# Designing a nanobody against Ribonuclease TUDOR 1

The target is the TNase-like domain of Arabidopsis thaliana Ribonuclease TUDOR 1.

Target sequence: RRIPAVVEYVLSGHRFKLYIPKITCSIAFSFSGVRCPGRGEPYSEEAISVMRRRIMQRDVEIEVETVDRTGTFLGSMWESRTNVATVLLEAGLAKMQTSFGADRIAEAHLLEQAERSAKNQKLKIWEN

Starting nanobody, numbered sequentially rather than by an antibody scheme: QWQLVESGGGLVQAGGSLRLSCTASGFTFSKHNMAWYRQTAGNEREWVAFINSKGGALYAKSVKGRFTISRDNAKNTVYLQMNSLKPEDTAVYYCATREGPDDPFGPWAYWGQGTPVTVSS

A model of the two together, with the target as the first chain:
Amino acid sequence: RRIPAVVEYVLSGHRFKLYIPKITCSIAFSFSGVRCPGRGEPYSEEAISVMRRRIMQRDVEIEVETVDRTGTFLGSMWESRTNVATVLLEAGLAKMQTSFGADRIAEAHLLEQAERSAKNQKLKIWEN
Amino acid sequence: QWQLVESGGGLVQAGGSLRLSCTASGFTFSKHNMAWYRQTAGNEREWVAFINSKGGALYAKSVKGRFTISRDNAKNTVYLQMNSLKPEDTAVYYCATREGPDDPFGPWAYWGQGTPVTVSS
Repeated sequence: RRIPAVVEYVLSGHRFKLYIPKITCSIAFSFSGVRCPGRGEPYSEEAISVMRRRIMQRDVEIEVETVDRTGTFLGSMWESRTNVATVLLEAGLAKMQTSFGADRIAEAHLLEQAERSAKNQKLKIWEN
Repeated sequence: QWQLVESGGGLVQAGGSLRLSCTASGFTFSKHNMAWYRQTAGNEREWVAFINSKGGALYAKSVKGRFTISRDNAKNTVYLQMNSLKPEDTAVYYCATREGPDDPFGPWAYWGQGTPVTVSS
């Protein structure tokens, strides 16, 4: 079930600090099965900028799938009914993780289509 | 020293119920967020439920509607009420907390020893 949240900070293209009003608590949150380039890698700062412009200080909805060993909640996020991971994937600013398992990711087929589109156009991460 | 001790595990038939407890000592329990995880042989620990210091709860999709996490700060205890149990709920159940109260960033650094739960078909 999707939960209202407010994006307090964008830590990376796929990692955020969210406030969850229902439980009056902030959590560390990351996309399930979607990763942006790490610090120092090409396109890392662009992915962060895109997400800051899209979701910073905005109301979003999330679906929590699990929590990893570092205490980060993993799931999916929607802003204005758009799955925000598709924005990154379509732009060539993120990749899907092959090891995560598609059945654990909401709307996995949409994410796969977004990634395939960026690959076919050789965008950003896929330029070579 | 910080300690978490789970109890309440056992053997139960599918469709049945169990209530797990986790009693904490050595830290200010009422200020800490708590979680339950479970682990099957050969697999990584899987998150089950989370409860913040004020009782707000989040659940893994696989247990939502069947499991309820709660806490009693006067007893330094977090609970997991497990209803409508299925064979796939068979696991060792662990409670956990992180070192920083109210910090959303940081590892689940402290774990109990676990309490085994077996759900027979």

All structures and binding outcomes here are computed predictions, not measurements.

## CDR2, CDR3 and their flanks

Variant 1 carries the binder substitutions Y59V+W108T. Its predicted grip on the target is looser than the starting design's. Y59 in CDR2 only grazes target V64, while W108 in CDR3 rests against target G71. The variant has no reliable pose, and neither substitution can be blamed alone.

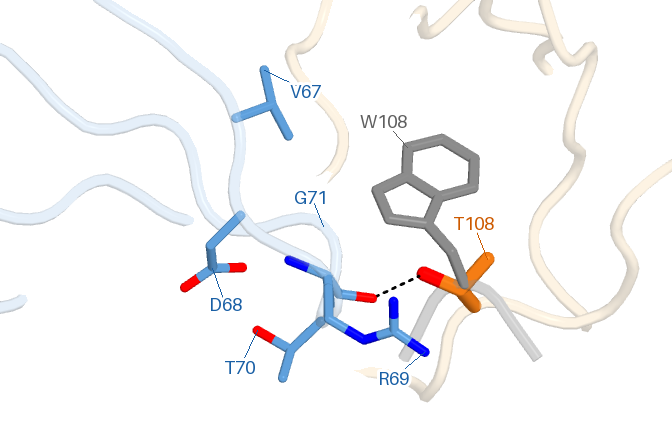
W108T near target V67, D68, R69, T70 and G71, with the old side chain gray, the new one orange and the target's residues blue. The close-ups each come from a single predicted structure, whose polar contacts are dashed; the text counts only contacts that most of the models share.

Variant 2, F50V+P107S, is predicted to be unfavorable for binding. F50 in CDR2 lies against target C25 and F73, and P107 in CDR3 skims target R69 and T70. Valine may be too small to replace the ring on this hydrophobic patch, though no dependable pose supports the idea.

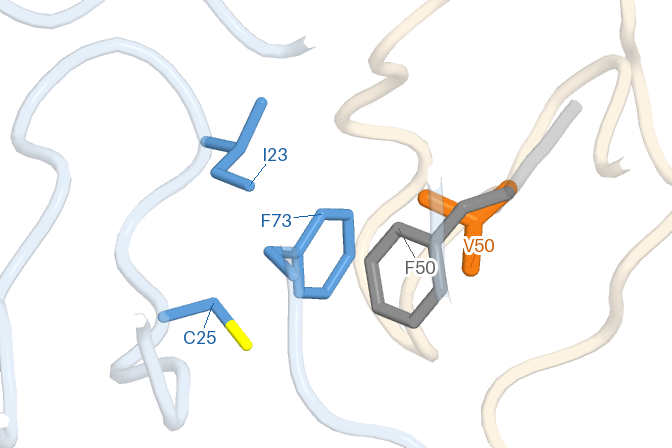
F50V beside target I23, C25 and F73.

For variant 3, N52S, we'd expect much stronger binding than the starting design's. Serine keeps this CDR2 position's hydrogen bond to the target's I23 backbone and its contact with target C25, and adds packing against I23. Binder K54 also gains target T24, and binder P104 gains target K17. The shorter side chain plausibly lets the surfaces settle closer. This becomes the running best.

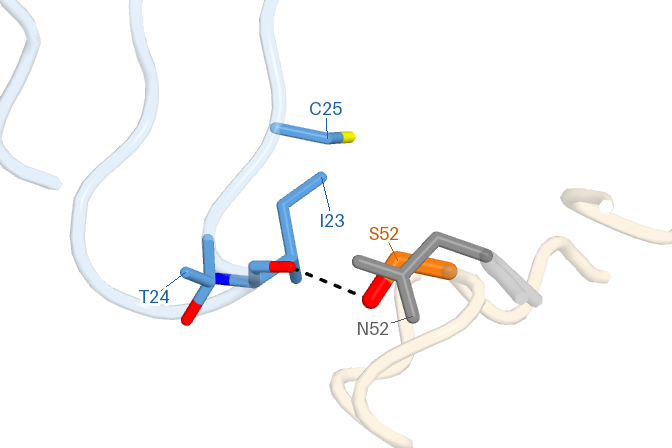
N52S beside target I23, T24 and C25.

## Along the CDR3 loop

Versus the running best, variant 4, E99L+P101D, is predicted to bind about equally well. Neither CDR3 position touches the target steadily before or after, which may explain the tolerance. Binder F105 picks up target R15, but the pair is not kept.

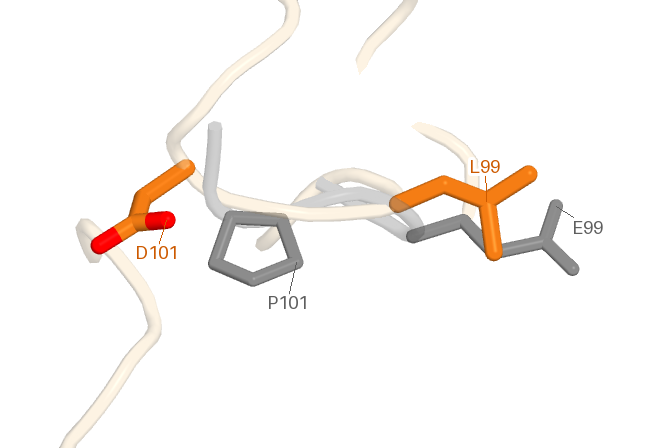
E99L+P101D, with no target residue close enough to draw.

Variant 5, S52N+P104D, has a far looser predicted grip and no trustworthy pose. It undoes the helpful serine and replaces a CDR3 proline that sits against target K17 and I27. Burying aspartate's charge could be costly, but the reversion alone might explain much of the decline.

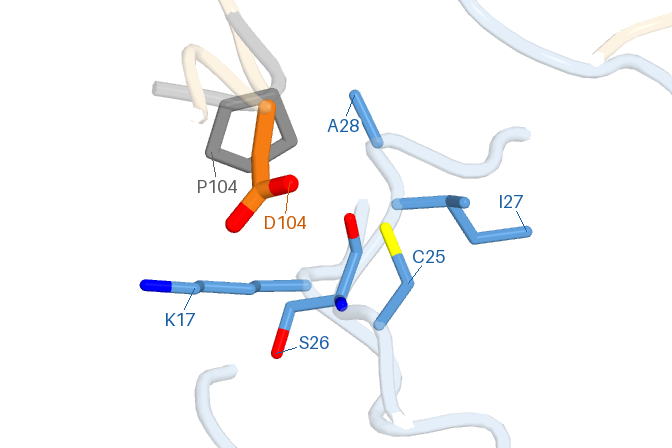
P104D with target K17, C25, S26, I27 and A28.

Variant 6, G56R+R98T, is computed to be strongly unfavorable. In CDR2, G56 only brushes target K22 and I23, whereas arginine hydrogen-bonds to the former's backbone and leans on the latter. In CDR3, threonine loses both R98's backbone hydrogen bond and its packing with target G71. The binder's S52, K54 and P104 each lose a contact too, and the losses apparently outweigh the gains.

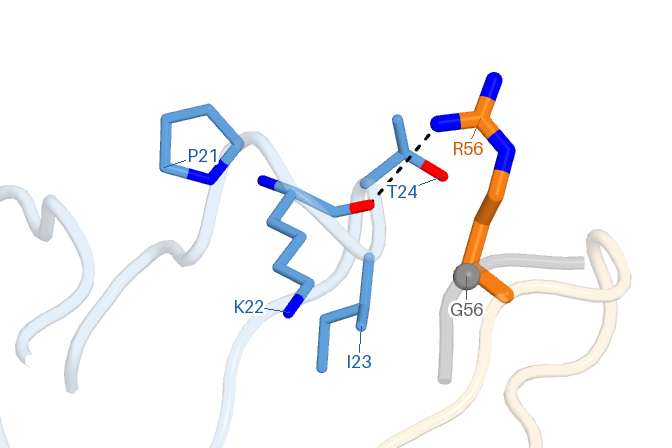
G56R near target P21, K22, I23 and T24.

For variant 7, R98L+G100L, we'd expect binding on par with the running best's, and it is not kept. L98 cannot make arginine's hydrogen bond but still touches target G71, while position 100 stays out of steady contact. That bond seems dispensable here, although new contacts, including binder P107 with target T70, may compensate.

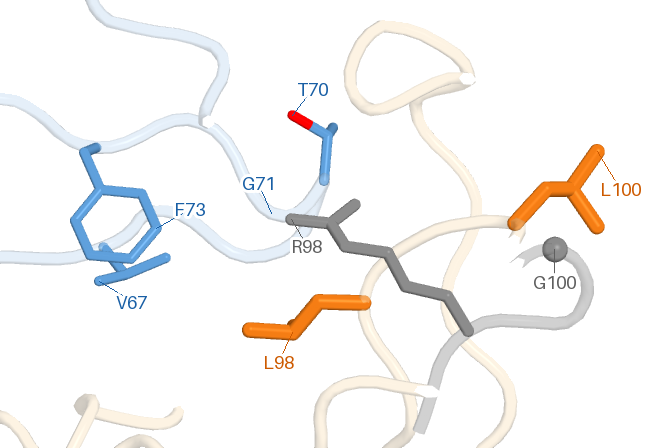
R98L+G100L with target V67, T70, G71 and F73.

Versus the running best, variant 8, P101A+W108L, is predicted to be a slightly stronger binder. Position 101 still has no steady partner, and leucine meets target G71 as tryptophan does. A large ring seems unnecessary at 108, but the contacts do not explain the gain. Both substitutions join N52S in the running best.

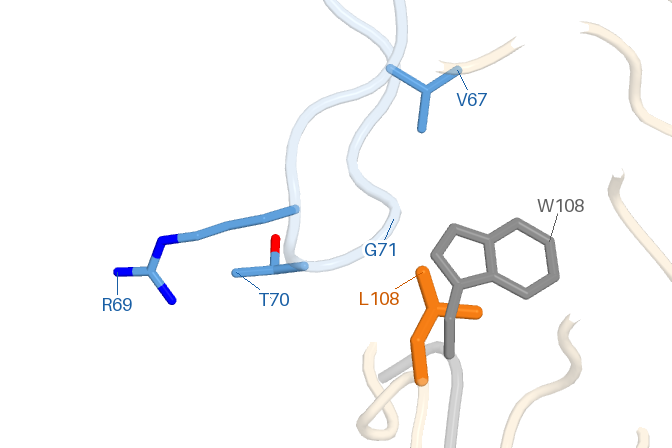
W108L near target V67, R69, T70 and G71.

## Around the target strand from T24 to A28

Variant 9, K54T+F105L, has a looser modelled grip than the running best. In CDR2, threonine swaps lysine's packing against target T24 for a hydrogen bond. In CDR3, leucine keeps F105's contacts with target L11 and A28 but loses K17, perhaps because it covers less surface than the ring. Binder R45 and K64 also approach the target's R69 and R1, respectively, where like charges may repel.

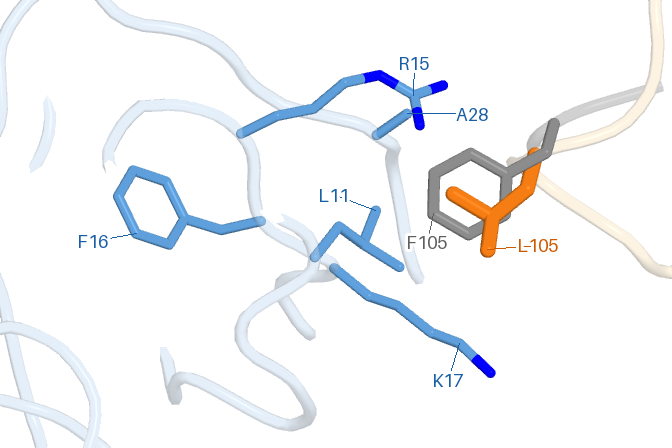
F105L among target L11, R15, F16, K17 and A28.

Variant 10, K54Y, has essentially no predicted effect and is not kept. Tyrosine lies against target T24 just as lysine does, suggesting that this contact needs no positive charge.

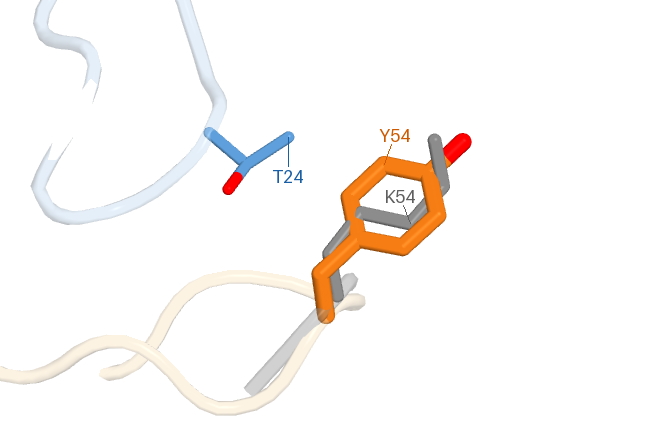
K54Y beside target T24.

For variant 11, P104Q+F105I, we'd expect binding to match the running best's, which stays in place. Glutamine gives up proline's contacts with target K17, I27 and A28, but isoleucine touches all three while leaving target L11. Binder R98 loses its hold on target T70 and G71 as binder L108 gains a backbone hydrogen bond with T70. These exchanges may cancel.

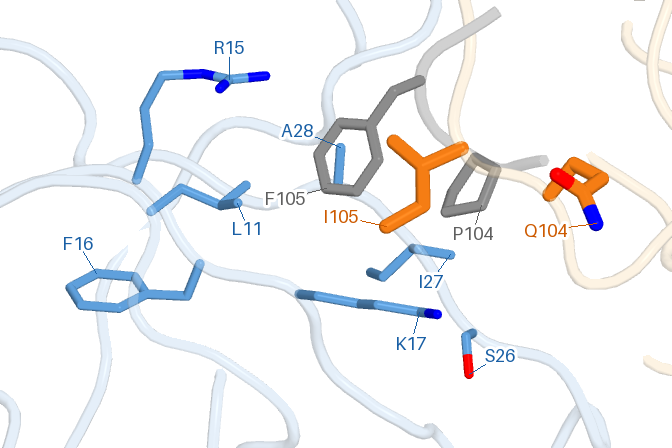
P104Q+F105I with target L11, R15, F16, K17, S26, I27 and A28.

Versus the running best, variant 12, S52F+A57W, is predicted to be a far weaker binder. Phenylalanine extends position 52's packing to target I27 and F73 but forfeits the hydrogen bond to the target's I23 backbone. Binder F50 loses target I23 and C25, which suggests crowding. Position 57 makes only glancing contact either way, though tryptophan's bulk could contribute.

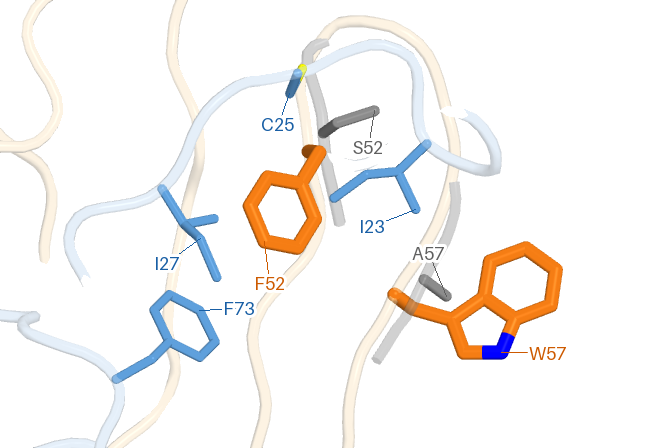
S52F+A57W near target I23, C25, I27 and F73.

Variant 13, P104T+L108W, grips more loosely in the prediction. T104 keeps target I27 and A28, loses K17 and hydrogen-bonds to the S26 backbone. The restored W108 still meets target G71, but binder R98 loses its packing there and its bond to target T70. Either substitution could be responsible.

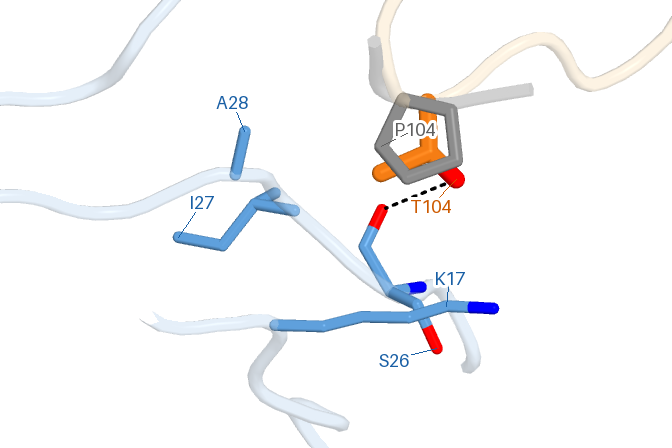
P104T beside target K17, S26, I27 and A28.

Variant 14, K54Y+P104W, is modelled as strongly unfavorable. Since K54Y alone is neutral, P104W is the likely cause. Tryptophan trades proline's packing for hydrogen bonds to the backbone of target S26, A28 and G71 and contact with target F73. Meanwhile, binder F50 and S52 both lose target C25. The large ring may displace CDR2, at a cost that extra hydrogen bonds do not repay.

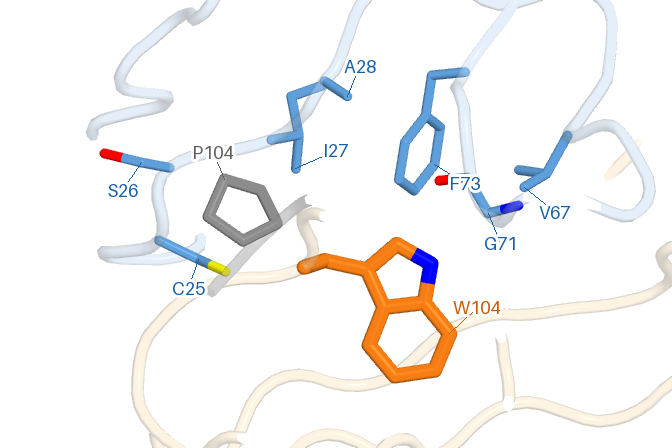
P104W among target C25, S26, I27, A28, V67, G71 and F73.

## CDR3 at target T70 and G71

For variant 15, R98K+G106A, we'd expect stronger binding than the running best's, and both substitutions are carried forward. Lysine keeps the hydrogen bond to the target's T70 backbone and the packing against target G71, dropping the bond to G71. Alanine, like glycine, merely grazes target T70. The contacts do not explain the improvement; alanine might stiffen the loop, but neither substitution is tested alone.

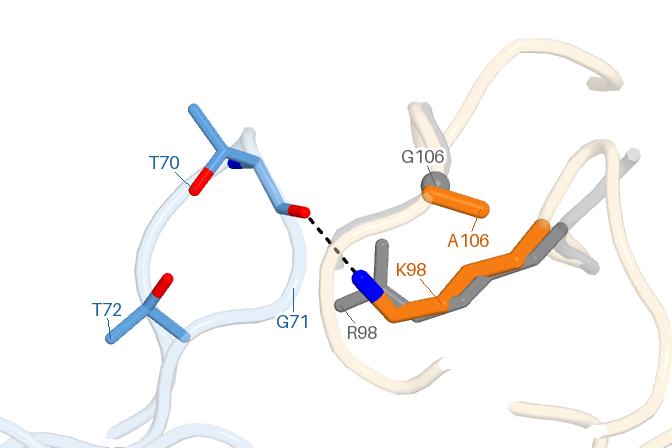
R98K+G106A near target T70, G71 and T72.

Versus this running best, variant 16, K98P+F105I, is predicted to be the weaker binder. Proline loses lysine's contacts with target T70 and G71, and isoleucine keeps target K17 and A28 but loses L11. Binder P104 also loses its packing, so the loop may have changed shape.

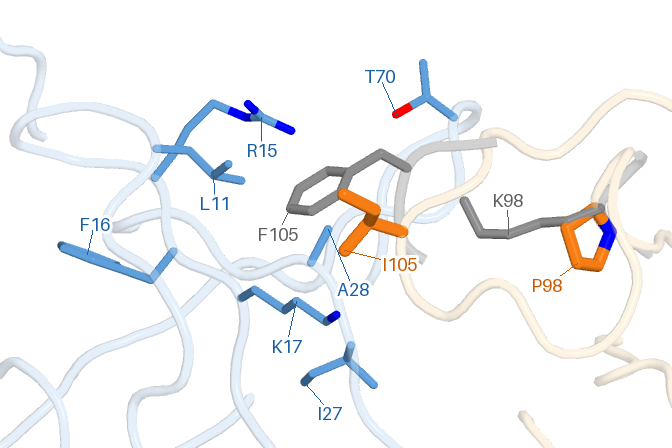
K98P+F105I with target L11, R15, F16, K17, I27, A28 and T70.

## The whole interface

The overall best is variant 15, which carries N52S+R98K+P101A+G106A+W108L. It has a confidently modelled interface and is predicted to bind far better than the start.

Final sequence: QWQLVESGGGLVQAGGSLRLSCTASGFTFSKHNMAWYRQTAGNEREWVAFISSKGGALYAKSVKGRFTISRDNAKNTVYLQMNSLKPEDTAVYYCATKEGADDPFAPLAYWGQGTPVTVSS

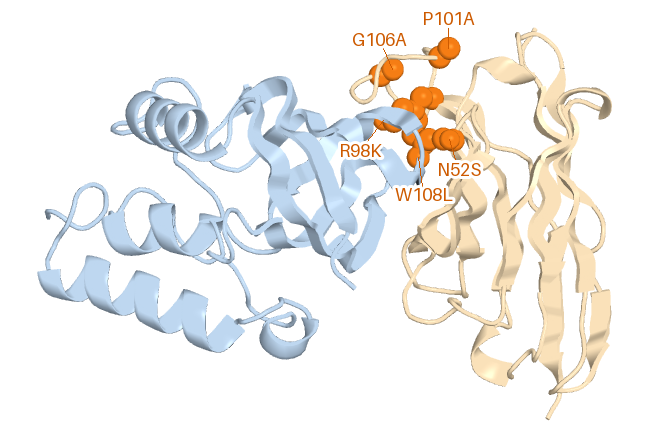
The final complex, with the target pale blue, the binder pale orange and side chains that differ from the start as orange spheres.

In CDR2, the predictions favor a small hydrogen-bonding serine at 52, against target I23 and C25. Hydrophobic binder residues F50 and L58 cover target I23 and F73, while position 54 accepts lysine or tyrosine. In the framework, Y37 bonds to the target's D68 backbone and W47 covers target V64, T66 and V67, though neither is varied.

In CDR3, they favor P104 and F105 over the target patch around L11, K17, I27 and A28, with glutamine plus isoleucine a comparable pair. Position 98 fares best as lysine, together with A106, reaching target T70 and G71. Leucine suffices at 108.

The predictions argue against bulky aromatics at 52 or 104. They also caution against valine at 50 and threonine or proline at 98, although most of this evidence comes from paired substitutions.